Design review of a nanobody against a HigB family toxin

The starting design is a 119-residue nanobody (VHH) that sits against a largely helical patch of its target, a HigB family toxin from a type II toxin-antitoxin system of Pasteurellaceae. All structures and binding outcomes described here are computed predictions, not measurements.

Target sequence: MIILGKNKLYAYVKKHPNAKSSIEDWIAIMETVQFKKPQDIKDCFRSVDFLAKNHCIFNISGNNHRLFVKVVYVAGNMIVRWIGTHSEYDKVDFNKLIDKGESNETIN

Starting nanobody sequence: QVKLQESGGGLVQPGESLTLSCAVSVRISISMLLGWYRQAPGKQREMVASIIGERFTNYLDSVKGRFTVSRDNTKNTVKLQMNSLKPEDTAIYYCNAEKRSLYSSDDYWGQGTQVTVSS

Modelled complex:
Amino acid sequence: MIILGKNKLYAYVKKHPNAKSSIEDWIAIMETVQFKKPQDIKDCFRSVDFLAKNHCIFNISGNNHRLFVKVVYVAGNMIVRWIGTHSEYDKVDFNKLIDKGESNETIN
Amino acid sequence: QVKLQESGGGLVQPGESLTLSCAVSVRISISMLLGWYRQAPGKQREMVASIIGERFTNYLDSVKGRFTVSRDNTKNTVKLQMNSLKPEDTAIYYCNAEKRSLYSSDDYWGQGTQVTVSS
């Protein structure tokens, strides 16, 4: 897969060094594997939450960090939308972010 | 340096089973691409099976349904269960590990183990 928005991951690692190895592992898997369907992601990762419109949330370093992405299977893209701590994750309405991103082409 | 050591090869009859094992000298990570390759005399080395992540596997079409790759991260081992063996499975089987990083890709090979299926 090609990772879009990879700079969000590097910025997060600078603020949260304890996420570095897990984020590097996630990047390595994404750059090694071509995911064709949601089951392929489930086969790589023990737990992943699947949301509407091919969005999913990865658990990074167990439950300490959350990674929100859009998967474009046809193009082979992983679009990083958001990353944060577990406490930040509890405050976000991801369904609203999905609806907003789809109408405006970006989550910004 | 990563070292790989294969075991479990041998001579068997058609239809029998073998289990190959590969001891890995370092802790296996989820991001390592682990695999089994084989080379018969006069042929190119071919990927037989691979595993990455928890259980994301790929197989050579001719071994699908007969071979199963697995990993045990607590024992630092990769296994290949080979069922319903055929004479065309006769080859040297190699364990392989690949680790991608931001700046490099490291690639490691075992010395191989012979599997012979009598005709």

Numbering runs sequentially along each chain and follows no antibody scheme. In the binder's first binding loop, CDR1, Ile30 rests on target Ile29 and Ser31 hydrogen-bonds to target Asp25. In CDR2, Ile52 lies against target Ile29, Thr32 and Val33, and Phe56 against target Val33, Asp40, Asp43 and Cys44. The backbone of binder Glu54, Arg55 and Phe56 hydrogen-bonds to that of target Asp43 and Cys44, and Arg55 adds a salt bridge to the same aspartate. Every substitution below is in the binder.

Trial 1 changes Leu102 to Glu and Asp107 to Glu in CDR3, and the design ranks better than the start. Leu102 only grazes target Tyr10, Glu24 and Ile27, whereas Glu102 forms a salt bridge with target Lys6 and a hydrogen bond with Tyr10. Binder Arg100 also settles against target Thr32. Position 107 has no lasting contact in either form, so 102 is the likelier contributor, though the trial does not separate them. Both substitutions are carried forward.

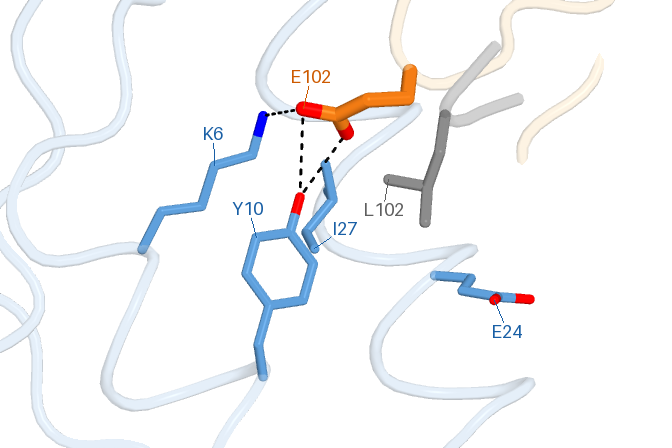
Leu102 to Glu, with the old side chain in gray, the new one in orange, and target Lys6, Tyr10, Glu24 and Ile27 in blue. Throughout, dashed lines are the polar contacts of just the one model drawn; only those that persist from model to model count as bonds in the text.

Trial 2 combines Ile30 to Trp, Ile52 to Gln and Glu54 to Leu, and ranks far worse than the best design so far. The nanobody can no longer be placed reliably. Both isoleucines had covered target Ile29, a nonpolar spot that may suit neither a bulky indole nor a polar amide. Leucine also cannot keep the salt bridge from Glu54 to target Arg46. Any of these could contribute.

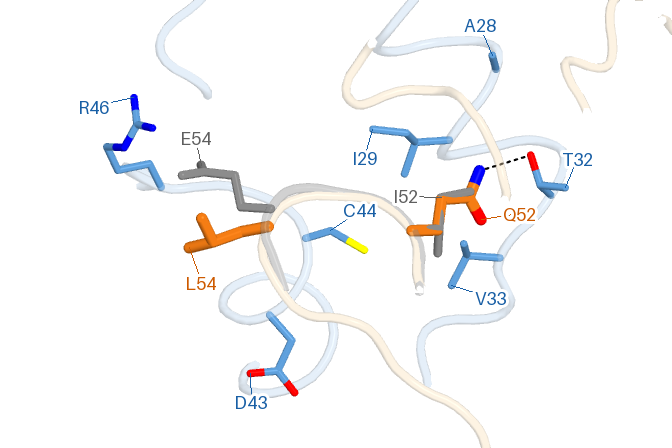
Glu54 to Leu and Ile52 to Gln, near target Ile29, Thr32, Val33, Cys44 and Arg46.

In trial 3, Phe56 to Asp and Arg100 to Ile give a design that ranks far worse, with no dependable binding position. Aspartate would put a negative charge where the ring had lain against target Asp40 and Asp43, which plausibly causes repulsion. Isoleucine, meanwhile, has no polar group to replace the hydrogen bond from Arg100 to target Thr32.

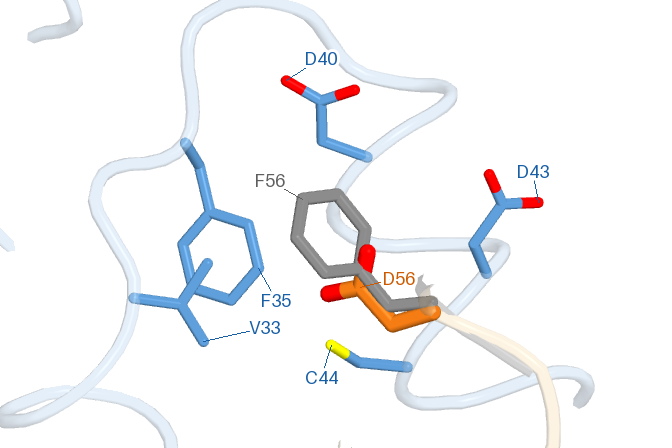
Phe56 to Asp, laid onto the earlier design's pose, with target Val33, Asp40, Asp43 and Cys44.

Trial 4 changes only Glu102 to Gln, and the ranking stays about level. The neutral amide gives up the salt bridge to target Lys6 and the hydrogen bond to target Tyr10, which it merely brushes. Those interactions therefore seem to be worth little, and they are a doubtful explanation for the gain in trial 1. Glu102 stays.

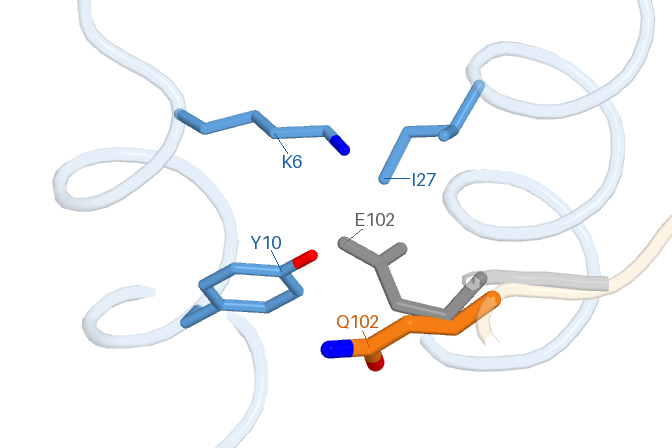
Glu102 to Gln, beside target Lys6, Tyr10 and Ile27.

With Glu54 to Trp, Arg100 to Tyr and Glu102 to Ala, trial 5 ranks worse. Trp54 still pairs with the target backbone and leans on target Arg46, but without a salt bridge. Tyr100 loses the hydrogen bond to target Thr32, Ala102 makes no sustained contact, and binder Leu33 comes off Thr32. Loosening around that threonine is one possible cause among several.

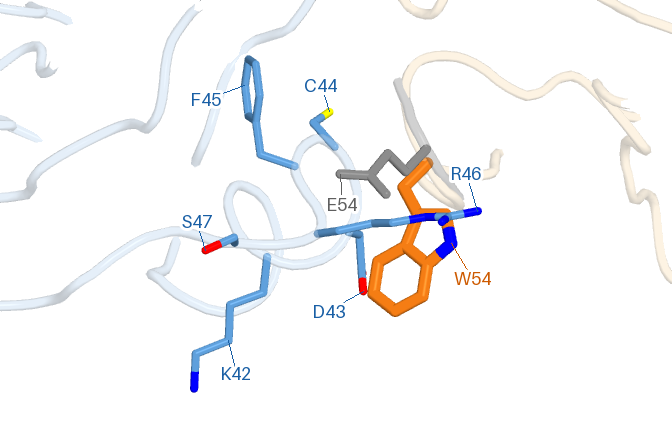
Glu54 to Trp, alongside target Asp43, Cys44, Phe45 and Arg46.

Trial 6 introduces Gly53 to Thr, Phe56 to Arg and Arg100 to Thr. It ranks far worse, and the model finds no convincing complex. Gly53 lies just within reach of target Ile29 and Cys44, where a branched side chain may not fit. The variant also removes the ring that covers target Val33 and shortens the side chain reaching target Thr32, so the cause cannot be assigned.

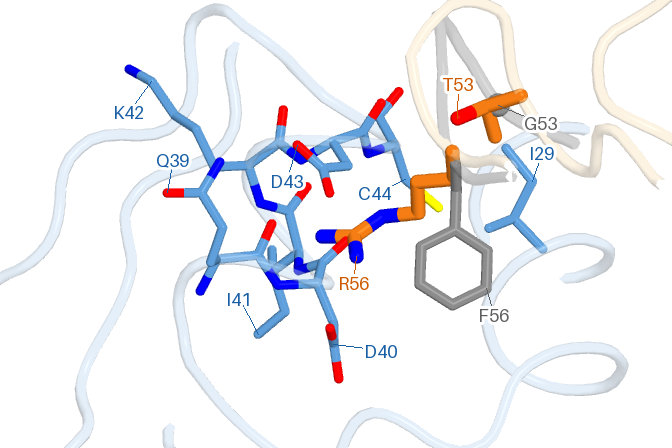
Phe56 to Arg and Gly53 to Thr, laid onto the earlier design's pose, with target Ile29, Asp40, Asp43 and Cys44.

Trial 7, Ser105 to Val alone, ranks better and becomes the best design so far. Neither side chain at this CDR3 position stays in touch with the target. Elsewhere, binder Ser31 gains packing against target Ile29, while binder Arg100 loses its packing against target Thr32. Valine may alter the loop's preferred shape, but the contacts do not explain the gain.

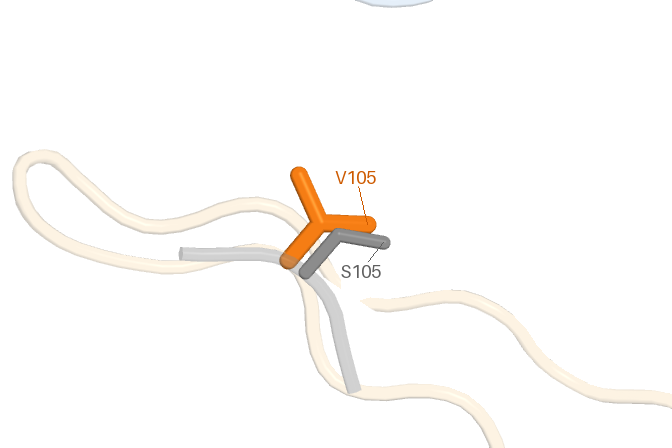
Ser105 to Val, with no target residue close enough to be drawn.

Trial 8 pairs Leu33 to Met with Ile52 to Leu and ranks far worse, leaving the nanobody's placement uncertain. Leu33 had rested on target Thr32, and Ile52 on target Ile29, Thr32 and Val33. Both replacements are hydrophobic and similar in size to the originals, which suggests that side-chain shape matters at one or both positions.

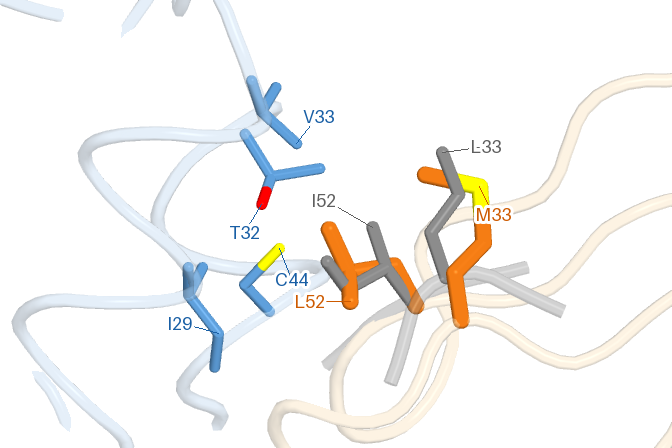
Ile52 to Leu and Leu33 to Met, facing target Ile29, Thr32, Val33 and Cys44.

The substitutions in trial 9 are Ile30 to Leu, Met32 to Ile and Glu102 to Leu, and the result ranks far worse. Leu30 only skims target Ile29, where isoleucine had packed, and binder Glu54 loses its contact with target Phe45. Position 32 has no stable contact before or after. Glu102 by now only grazes target Tyr10, as does its replacement. The visible changes point tentatively to a poorer CDR1 fit.

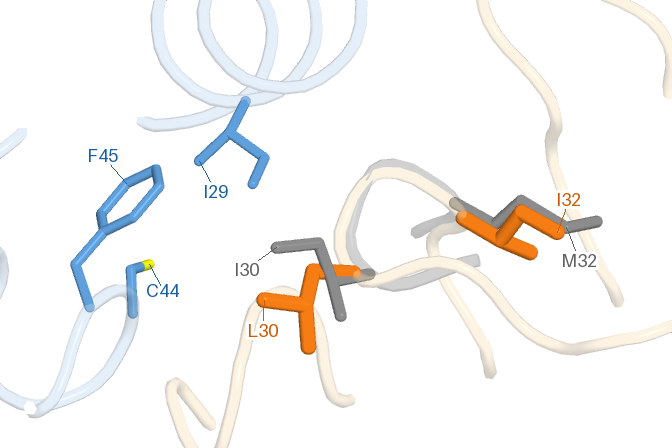
Ile30 to Leu and Met32 to Ile, with target Ile29, Cys44 and Phe45.

Trial 10 takes Gly53 to Gln and Glu102 to His, and ranks far worse. No reliable arrangement of the two proteins emerges. Glu102 had only a faint contact with target Tyr10 to lose, so suspicion falls more on the glutamine, which may crowd CDR2 beside target Ile29 and Cys44.

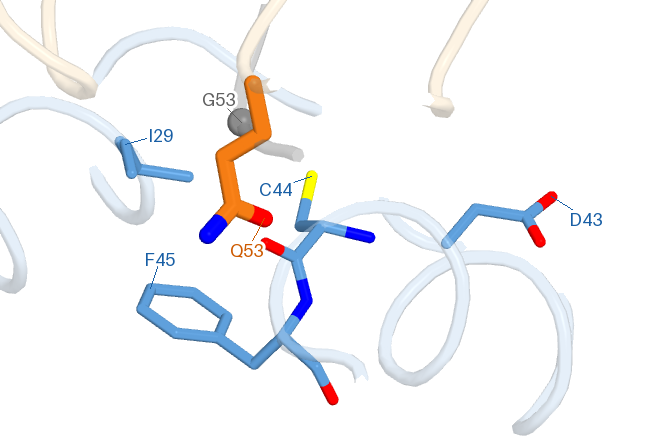
Gly53 to Gln, laid onto the earlier design's pose, near target Ile29, Asp43, Cys44 and Phe45.

Leu33 to Pro, Arg55 to Lys and Phe56 to Thr make up trial 11, which ranks far worse and yields no trustworthy complex. Proline could distort the binder's backbone opposite target Thr32. Lysine keeps the charge that pairs with target Asp43 but changes its geometry, and threonine is too small to cover the surface under the phenyl ring. Their separate effects are unknown.

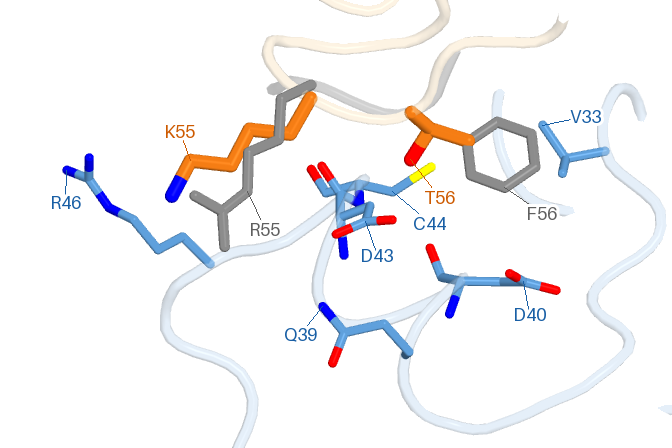
Phe56 to Thr and Arg55 to Lys, laid onto the earlier design's pose, with target Val33, Asp40, Asp43 and Cys44.

Trial 12 changes Glu54 to Ile, Glu98 to Gln and Asp106 to Ser. The design ranks better, and all three are kept. Ile54 gives up the salt bridge to target Arg46 but still lies along target Cys44, Phe45 and Arg46, and its backbone now bonds to target Asp43 as well as Cys44. Binder Ile30 gains contact with target Asp25, and binder Glu102 regains its hydrogen bond to target Tyr10. Gln98 and Ser106 make no persistent contact. Improved backbone pairing may account for the gain, as may removing negative charge from a binder that faces an acidic patch.

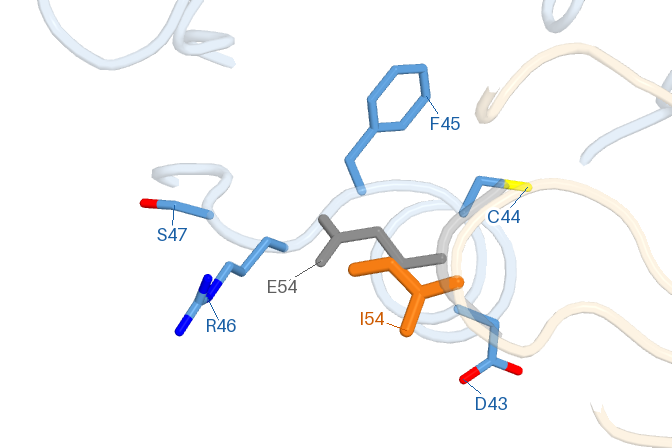
Glu54 to Ile, against target Asp43, Cys44, Phe45 and Arg46.

In trial 13, Phe56 to Leu with Arg100 to Thr ranks far worse. Leu56 touches the same target residues as the ring and keeps its backbone hydrogen bond. Thr100 still bonds to target Thr32 but loses the arginine's packing against target Ala28 and Glu31. That loss may matter, or leucine may fill its site less well despite having the same neighbors.

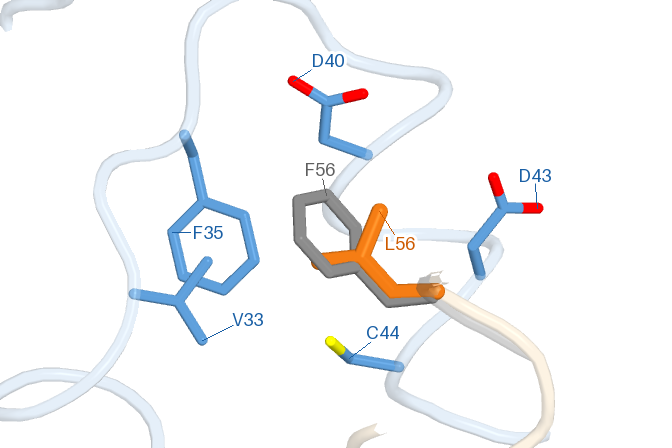
Phe56 to Leu, among target Val33, Phe35, Asp40, Asp43 and Cys44.

Trial 14 makes the single substitution Gly53 to Ser and ranks far worse. The glycine has only glancing contact with target Asp43 and Cys44, yet even this small side chain leaves the nanobody without a credible docking position. The loop probably needs either the space glycine leaves or the backbone angles it allows, which would also fit trials 6 and 10.

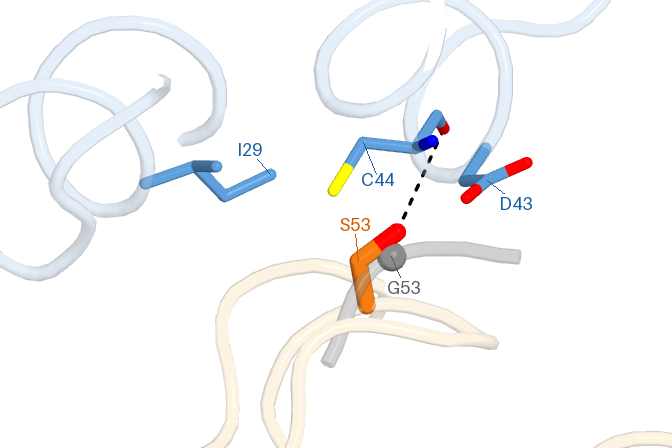
Gly53 to Ser, near target Ile29, Asp43 and Cys44.

Trial 15 brings together Ser29 to Asn, Gly53 to Trp and Ile54 to Tyr, and it ranks far worse, with the binding mode unresolved. Binder Ser29 had hardly reached target Asp25, while Ile54 had lain along target Cys44, Phe45 and Arg46. Given the result with serine, tryptophan at 53 could be enough to explain this, so little is learned about the other two substitutions.

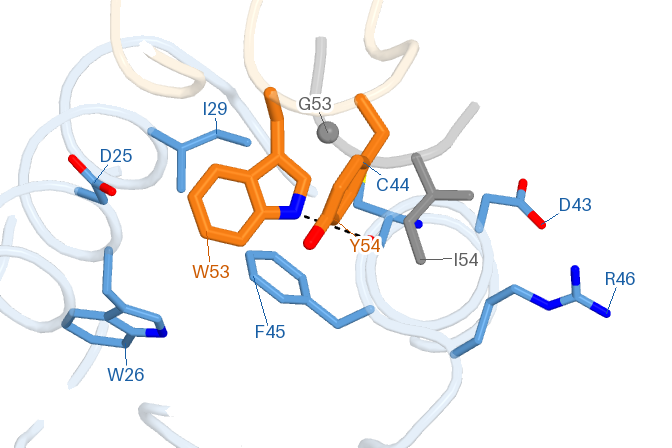
Gly53 to Trp and Ile54 to Tyr, with target Asp25, Ile29, Cys44, Phe45 and Arg46.

After Phe56 to Tyr and Lys99 to Leu, trial 16 ranks about the same, and neither is adopted. Tyr56 keeps the ring's contacts and the backbone bond to target Asp43, so the site appears to have room for a hydroxyl. Position 99 stays out of the interface. In CDR1, Ile30 trades target Asp25 for target Phe45, and Ser31 slips off target Ile29.

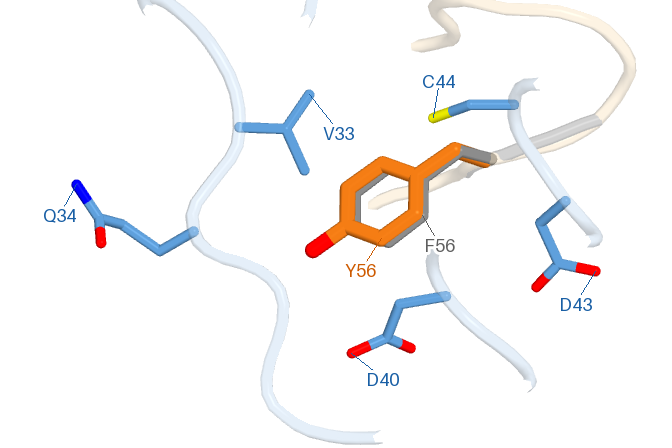
Phe56 to Tyr, among target Val33, Gln34, Asp40, Asp43 and Cys44.

Trial 17 changes Ser31 to Gln by itself and ranks far worse. Serine hydrogen-bonds to target Asp25 and fits against target Ile29, whereas glutamine ends up brushing target Thr32 and Val33 as the nanobody shifts. Binder Ile30 leaves Asp25, and the backbone bonds from binder Ile54 to target Cys44 and from binder Phe56 to target Asp43 break. The longer side chain apparently cannot fit without dislodging CDR2 as well.

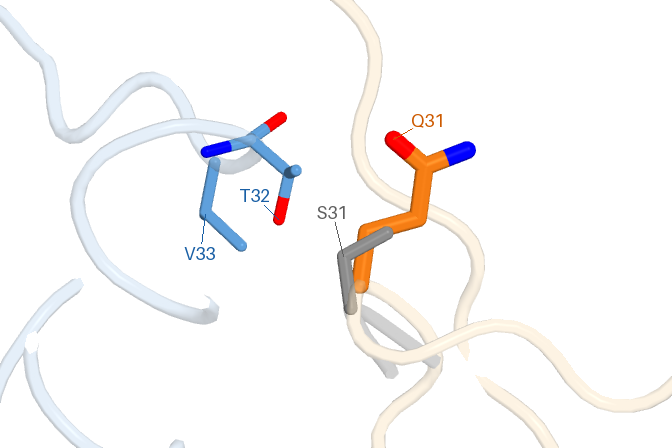
Ser31 to Gln, with the old binder laid onto the new pose, near target Thr32 and Val33.

Trial 18, with Ile30 to Leu, Phe56 to Lys and Glu102 to Leu, ranks worse. Leu30 loses close packing against target Asp25 and Ile29, and Leu102 loses the hydrogen bond to target Tyr10. Lys56 retains the phenylalanine's contacts, perhaps because its long chain can pack while its charge suits target Asp40 and Asp43. The loosening at position 30 echoes trial 9, though neither trial isolates it.

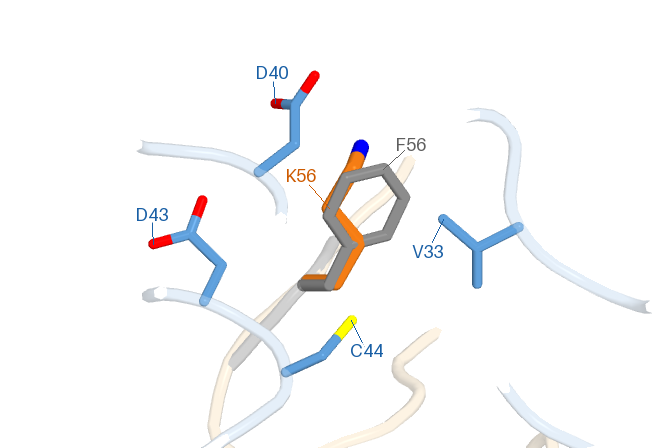
Phe56 to Lys, among target Val33, Asp40, Asp43 and Cys44.

Trial 19 changes Gly53 to Tyr and Ile54 to Leu, and ranks far worse. The model cannot settle on a placement. Leucine may fit differently along target Cys44, Phe45 and Arg46, but the simpler inference is that a position that does not tolerate serine cannot take tyrosine either.

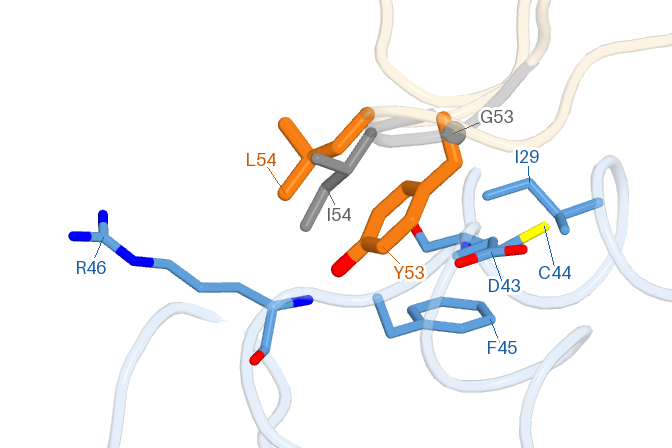
Ile54 to Leu and Gly53 to Tyr, laid onto the earlier design's pose, with target Ile29, Cys44, Phe45 and Arg46.

The best design overall is the one from trial 12, carrying Glu54 to Ile, Glu98 to Gln, Leu102 to Glu, Ser105 to Val, Asp106 to Ser and Asp107 to Glu. It ranks far better than the start, and its interface is predicted with confidence.

Final nanobody sequence: QVKLQESGGGLVQPGESLTLSCAVSVRISISMLLGWYRQAPGKQREMVASIIGIRFTNYLDSVKGRFTVSRDNTKNTVKLQMNSLKPEDTAIYYCNAQKRSEYSVSEYWGQGTQVTVSS

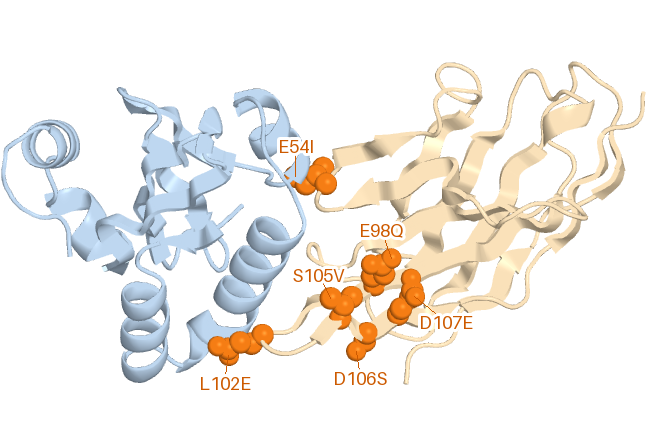
The whole final complex, with the target in pale blue, the binder in pale orange and the side chains that differ from the start as orange spheres.

Against this target, the predictions favor a binder whose CDR2 backbone pairs with target Asp43 and Cys44 while nonpolar side chains cover target Ile29, Thr32 and Val33. The clearest preferences, each shown by a single substitution, are glycine at binder position 53 and the small, hydrogen-bonding serine at 31, facing target Asp25. Combined substitutions suggest keeping binder Ile30, Leu33 and Ile52 for their shape, an aromatic Phe or Tyr at 56, Arg55 against target Asp43, and Arg100 across target Ala28, Glu31 and Thr32.

There is more latitude at binder position 54, where isoleucine serves without a salt bridge, and at 102, where Glu and Gln rank alike. Val105 is favored despite lying outside the interface. The predictions argue against any side chain at 53 and a longer one at 31 and, less certainly, against small or acidic residues at 56 and treating leucine as a safe replacement for isoleucine at 30 or 52.